The target is a peptidase S26 domain-containing protein from Parasutterella, possibly a single domain of it: MSRMKAHPRVFWHRLKDHVRRFGWIWLAVFLILSLVNHRWHLALNRSHSLPFKLFAIERGQKEVKVGDYVAFEPKPSAVGGYRLTFIKEVGCGPGQTLTRENRTFYCDGKELTTAKERALNGNPLVATQPQVLGEDQYFVRGTHKDSYDSRYEAFGLIDRCRFSGKAHPLF

The starting design is a 75-residue minibinder: MSEEELEELRKRIKELQEIAHGMPKIFVVYDPPFEEVGEGKYSEKTLLIMEKVEKLQIFLNKIVLFLYFFFFHFL

A model of the two together, with the target as the first chain:
Amino acid sequence: MSRMKAHPRVFWHRLKDHVRRFGWIWLAVFLILSLVNHRWHLALNRSHSLPFKLFAIERGQKEVKVGDYVAFEPKPSAVGGYRLTFIKEVGCGPGQTLTRENRTFYCDGKELTTAKERALNGNPLVATQPQVLGEDQYFVRGTHKDSYDSRYEAFGLIDRCRFSGKAHPLF
Amino acid sequence: MSEEELEELRKRIKELQEIAHGMPKIFVVYDPPFEEVGEGKYSEKTLLIMEKVEKLQIFLNKIVLFLYFFFFHFL
Repeated sequence: MSRMKAHPRVFWHRLKDHVRRFGWIWLAVFLILSLVNHRWHLALNRSHSLPFKLFAIERGQKEVKVGDYVAFEPKPSAVGGYRLTFIKEVGCGPGQTLTRENRTFYCDGKELTTAKERALNGNPLVATQPQVLGEDQYFVRGTHKDSYDSRYEAFGLIDRCRFSGKAHPLF
Repeated sequence: MSEEELEELRKRIKELQEIAHGMPKIFVVYDPPFEEVGEGKYSEKTLLIMEKVEKLQIFLNKIVLFLYFFFFHFL
């Protein structure tokens, strides 16, 4: 009597044993990855504002300090640009003193950035006024000279409630 | 691009956005060219990037869905 090659039955039995022994591991890995994916977004940097190419956004993390990167939604949105985000560096935070000499900004005396007088289209740009930042106010900036950020009054200081999350540069 | 071509691109992006959802969610960092400041419309360069990112998200969603059905079908 030759050895029966019941390939479908033997394969099924081996598959069922594998799932029974490792099914909880598979489920646990899937749930962990789902939770991680729910709390994190990726952002591709195609702008000149910051030197990094890819960011990970930690959703809901709004506690940030000077030197951290923050993500927040741009306004307005004519097409529904819900995949667009600002990512800027915190230059000055609540309770700190934002000063300006000519068009160069300082946070508690530390030099931050310089506002340009005109946009590339020729429109004048009004520099943000010196002030002591309020409890939830942040001065955010990019490192590039052409970055559109808190150095300009129309962009303004960013309130903590606008943050969608903390951004972590990956590379 | 002409204004008609830009409007068709905006319409196509809106259609893509309705089906482009999934994990991981991919964003693009926005830093408007100054001609966009205060206009409420995105430039051609920004619109082209938006279209590419929406298409990338759809492609990624298909890969994830295929792997999900493939592996869970063998479990």

The site centers on the target's L42–L44 strand and its R83–I87 stretch, both of which make backbone hydrogen bonds with the binder's short strand. The binder's first helix lies by target Y82 and R83, the loop after the strand reaches K88, and the second helix meets Y148. The end of the third helix rests against target W26 and F30. All structures and outcomes here are computed from models of the interface, and none is measured.

## Step 1: F27N

Looking at F27N, the predicted effect on binding is neutral. The binder's phenylalanine lies against target H41, A43, R83 and T85. Asparagine keeps only A43 of these, but the backbone hydrogen bonds to L42 and L44 survive, and the shifted pose adds one from binder V29 to target R46. The strand pairing probably matters more than the ring. The starting design remains the reference.

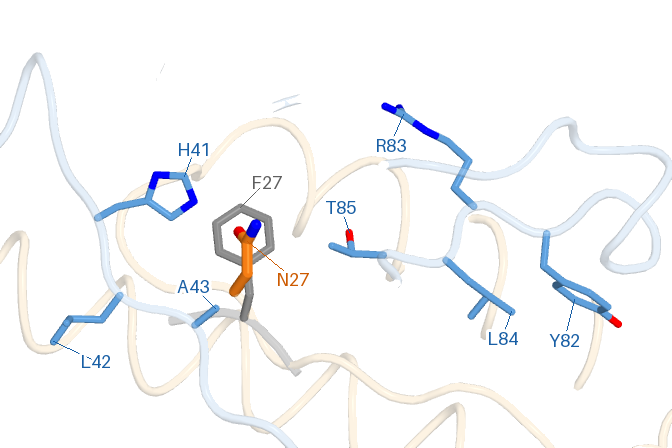
F27N near target H41, A43, R83 and T85, with the old side chain gray, the new one orange and target residues blue. The close-ups each come from a single predicted structure, whose polar contacts are dashed; the discussion ignores those that don't recur across predictions.

## Step 2: L75F

For the binder in complex with the target, L75F is predicted to be affinity-neutral. At the binder's C terminus, leucine touches target W26, and phenylalanine extends to G23 and L27 as the pose shifts. The broader contact brings no evident benefit, perhaps because it is peripheral, and the edit is dropped.

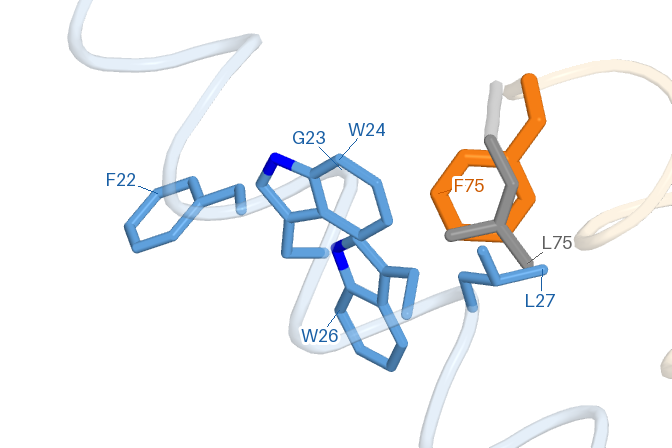
L75F beside target G23, W26 and L27, with the old binder overlaid on the new pose.

## Step 3: D31E

D31E looks like an improvement in predicted binding. In the loop after the binder's strand, aspartate forms a salt bridge with target K88 and a hydrogen bond to the Y148 backbone. Glutamate gives up the latter but keeps the bridge, hydrogen-bonds to S49 and touches S47 and F86. The extra methylene plausibly lets the carboxylate reach more of this polar pocket, though the pose also shifts. This becomes the reference.

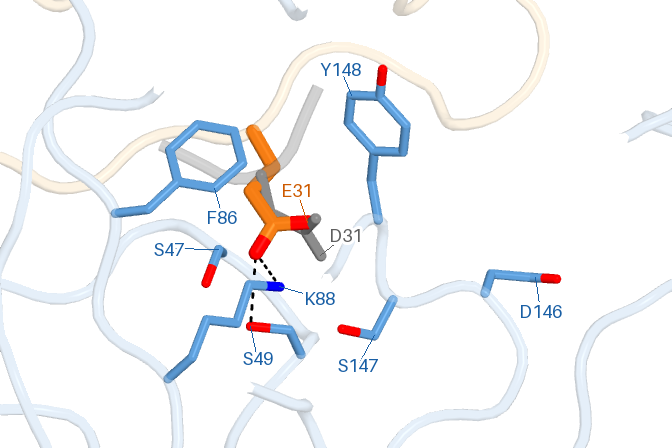
D31E among target S47, S49, F86, K88 and Y148.

## Step 4: V37A

When V37A is introduced, the complex is predicted to be far weaker. Both side chains touch target Y148 from the binder's second helix, so the local contacts do not explain the drop. Farther away, binder I13, K14 and Q17 all lose contact with target Y82, suggesting that valine's bulk helps hold the helices in place. Valine stays.

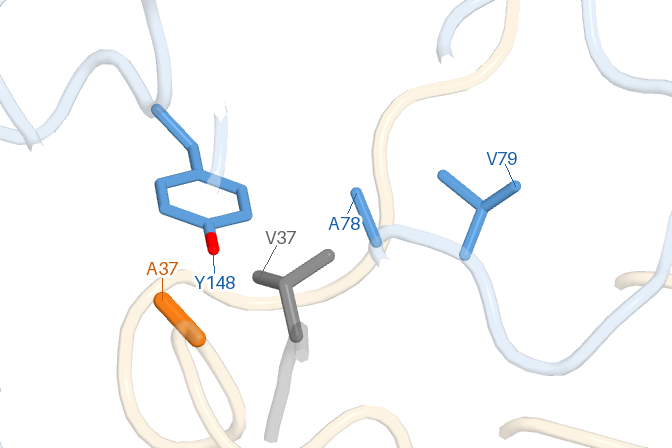
V37A near target A78, V79 and Y148.

## Step 5: F34I

For F34I, we'd expect binding on par with the reference's. Isoleucine in the binder's second helix meets the same target residues as phenylalanine: L125, Y148 and Y152. This patch appears to accept hydrophobic bulk with or without a ring. The reference is unchanged.

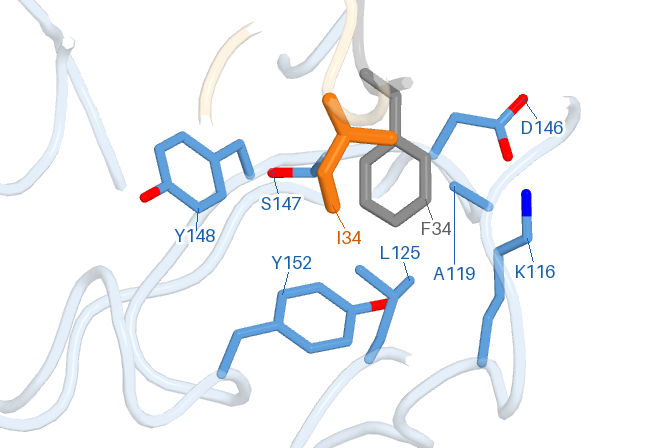
F34I facing target L125, Y148 and Y152.

## Step 6: V28I

The binder with V28I is a weaker predicted hit than the reference. Valine, in the binder's strand, rests against target R46, whereas isoleucine only grazes L44, R46 and T85. The pose shifts and the first helix again loses contacts with target Y82. The added carbon may be hard to accommodate along the paired strand, and the edit is set aside.

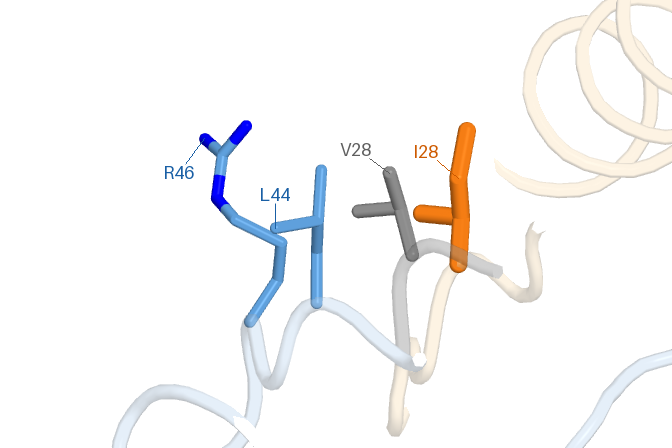
V28I beside target L44 and R46.

## Step 7: Q17I

With Q17I, the predicted verdict on binding is strongly unfavorable. Glutamine in the binder's first helix lies against target Y82 and R83 and hydrogen-bonds to the R83 backbone. Isoleucine cannot make that bond and finds no lasting contact. As the pose moves, binder I13 and K14 leave Y82, and binder E18 loses its salt bridge to R83. Glutamine seems to anchor this helix, and it stays.

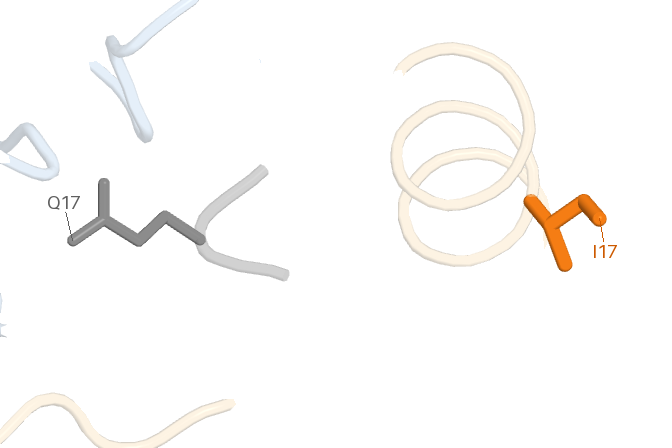
Q17I with the old binder overlaid on the new pose and no target residue close enough to draw.

## Step 8: F71M

In the modelled complex, F71M is an affinity-neutral change. Phenylalanine, late in the binder's third helix, touches target V29 and L33, while methionine touches target F30 instead. One hydrophobic contact apparently serves as well as another on this greasy helix, so the reference holds.

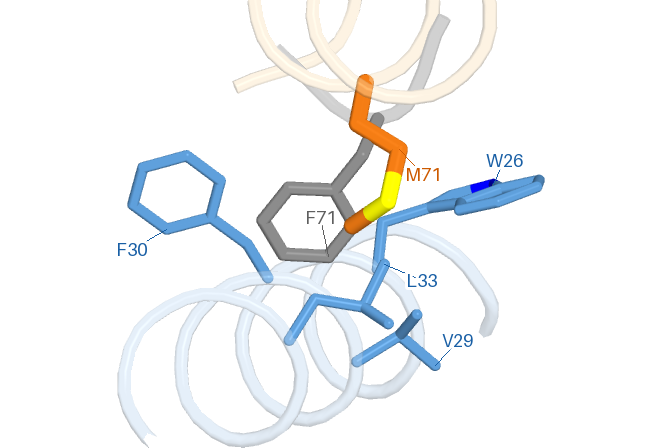
F71M near target W26, V29, F30 and L33, with the old binder overlaid on the new pose.

## Step 9: I26V

Honestly, I26V looks like a wash for predicted binding. Both side chains, at the start of the binder's strand, merely brush target L42, so removing a carbon probably forfeits little. Isoleucine is retained.

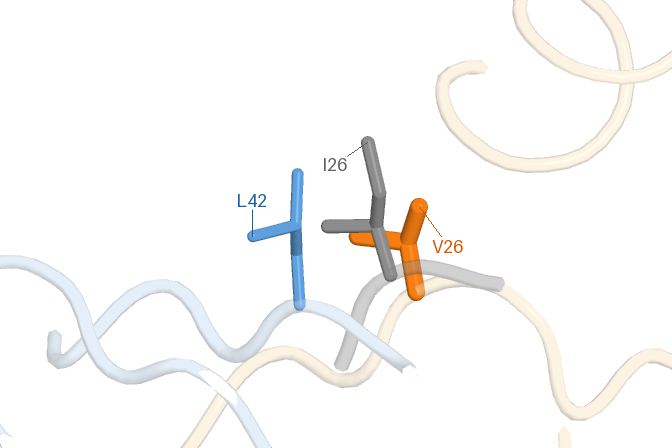
I26V next to target L42.

## Step 10: F27M and E31K

When F27M and E31K are introduced together, predicted binding is far weaker. The variant cannot be placed reliably on the target, so its contacts are unknown. In the reference, binder F27 touches target H41 and A43, and binder E31 engages S47, S49, F86 and K88. Putting lysine opposite K88 is the natural suspect, since it replaces attraction with repulsion, but the two edits are not separated. Neither is kept.

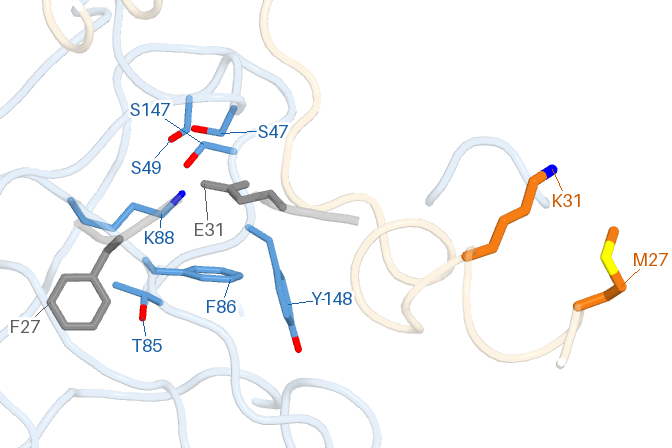
F27M and E31K overlaid on the earlier design's pose, near target S47, S49, T85, F86 and K88.

## Step 11: K25Y

For K25Y, we'd expect stronger binding than the reference's. Just before the binder's strand, lysine and tyrosine both touch target N37 and make a backbone hydrogen bond with L42. The contacts therefore do not explain the gain, though a ring may cover this surface better than a flexible, charged chain. K25Y joins D31E in the new reference.

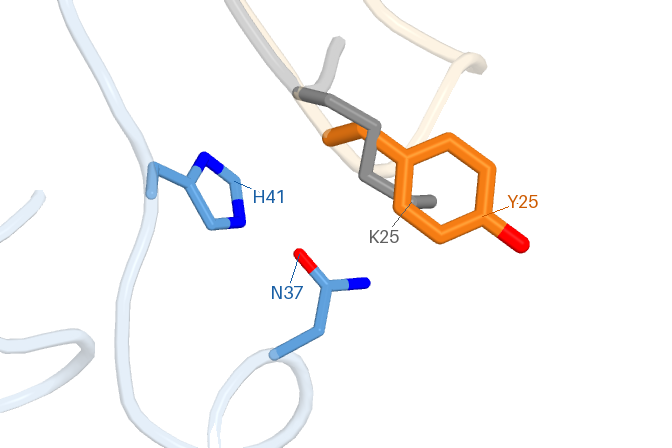
K25Y beside target N37 and H41.

## Step 12: Q17E

The binder with Q17E comes out weaker than the reference in the prediction. Glutamate keeps glutamine's contacts with target Y82 and R83, including the hydrogen bond to the R83 backbone. However, binder E18 loses its salt bridge to R83, and binder H21 its hydrogen bond to target T85. A second acid beside E18 may unsettle this network, so shape alone seems insufficient. Glutamine stays.

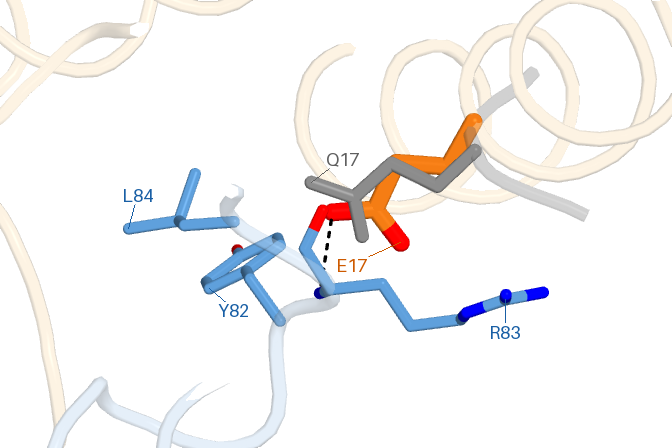
Q17E against target Y82, R83 and L84.

## Step 13: F72I

Looking at F72I, the computed effect on binding is neutral. Near the end of the binder's third helix, either side chain leans on target F30, and nothing else changes. Contact between two rings seems unnecessary here. The reference stands.

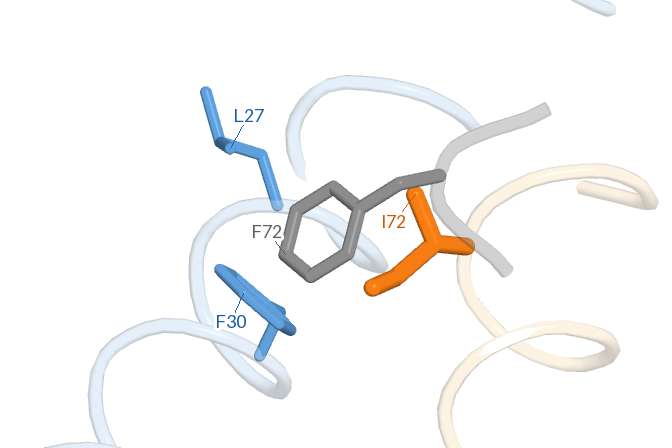
F72I near target L27 and F30.

## Step 14: F34I

On the reference that now carries Y25, F34I is again predicted to leave affinity about the same. The binder's phenylalanine touches target L125 and Y148, and isoleucine adds Y152. As in step 5, either hydrophobic shape appears to suit the patch, and phenylalanine stays.

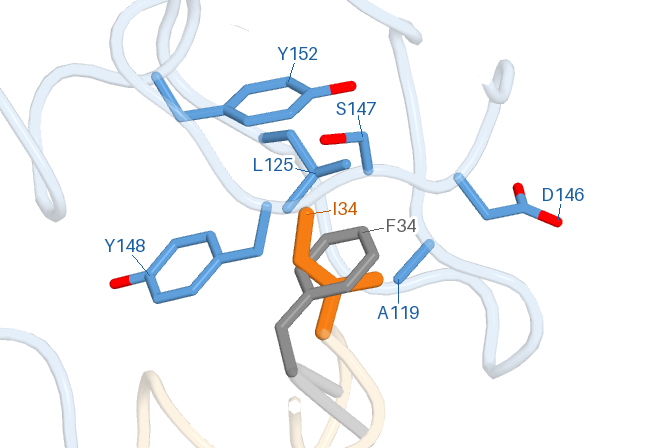
F34I among target L125, Y148 and Y152.

## Step 15: F27R and G38I

Together, F27R and G38I look like an improvement in predicted binding. Arginine preserves the strand's backbone bonds to target L42 and L44 while trading side-chain contacts with H41 and A43 for T85. In the binder's second helix, glycine has no stable contact, whereas isoleucine reaches target A119 and Y148. Filling that space is a plausible benefit, as is replacing glycine in a helix, but neither edit is tested alone. Both enter the reference.

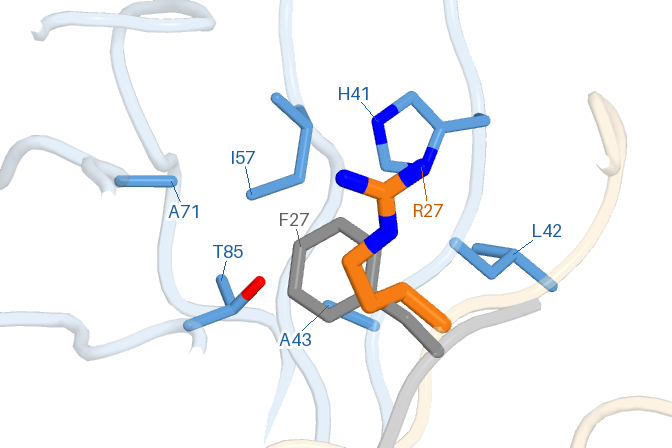
F27R near target H41, L42, A43 and T85.

## Step 16: I26V

When I26V is introduced into this reference, the modelled complex is about as tight as before. The binder's isoleucine now touches target L44, while valine only skims L42. Losing that contact costs little, again suggesting a minor role for this side chain. The edit is not carried forward.

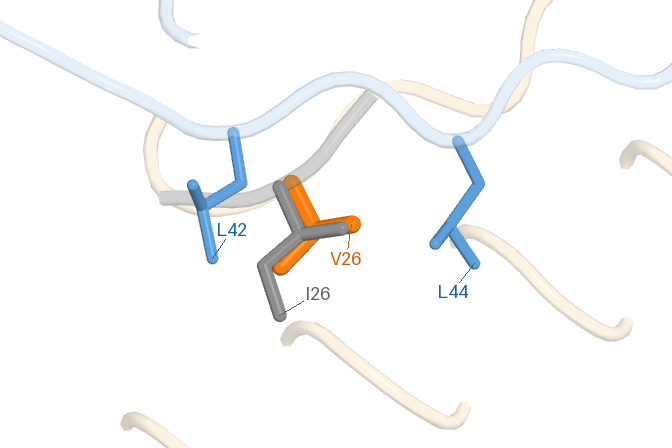
I26V near target L42 and L44.

## Step 17: P32E

For P32E, we'd expect weaker binding than the reference's. Proline in the binder's loop sits against target L84 and F86. Glutamate makes no persistent contact, and binder V28 also loses target L44. A charged side chain probably suits this hydrophobic surface poorly, and proline's rigidity may help position the neighboring E31. Proline stays.

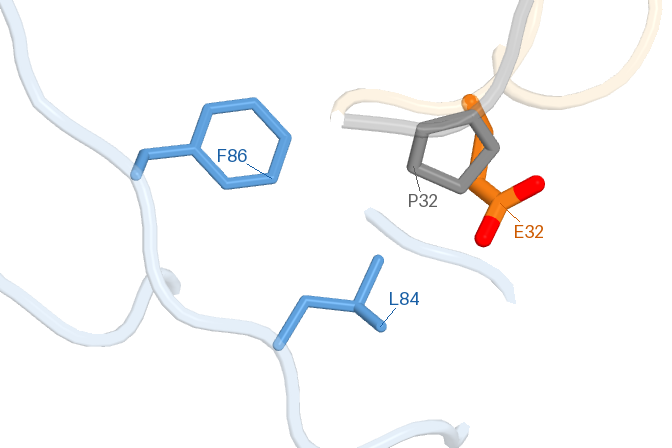
P32E beside target L84 and F86.

## The final design

The best design is the reference from step 15, which carries K25Y, F27R, D31E and G38I. It is predicted to bind far better than the start, with a confidently modelled interface: MSEEELEELRKRIKELQEIAHGMPYIRVVYEPPFEEVIEGKYSEKTLLIMEKVEKLQIFLNKIVLFLYFFFFHFL

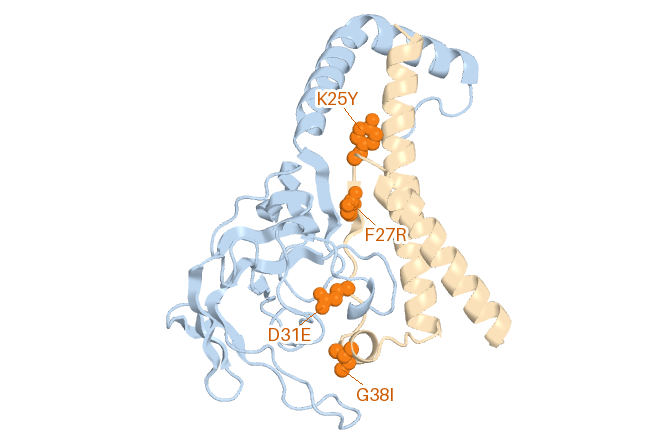
The whole final complex, with the target pale blue, the binder pale orange and side chains that differ from the start as orange spheres.

## What this target wants

The predictions favor a binder strand paired by its backbone with target L42, L44 and R46. Along it, binder position 27 accepts quite different side chains and 26 takes isoleucine or valine, but 28 prefers valine. Just before the strand, tyrosine at 25 is favored over lysine. Just after it, the models prefer glutamate at 31, facing target S47, S49 and K88, followed by proline against L84 and F86.

The binder's first helix does best with neutral, polar Q17 at target Y82 and R83, supported by the salt bridge from binder E18. Its second helix favors hydrophobic bulk around target Y148: phenylalanine or isoleucine at 34, valine at 37, and possibly isoleucine at 38, which is tested only alongside R27. Hydrophobic swaps at binder positions 71, 72 and 75 make little difference.

The predictions argue against shrinking binder V37, enlarging V28, putting isoleucine or glutamate at 17, or replacing P32 with an acid. A positive charge facing target K88 is probably also best avoided, as is anything that draws the binder's first helix away from target Y82 and R83.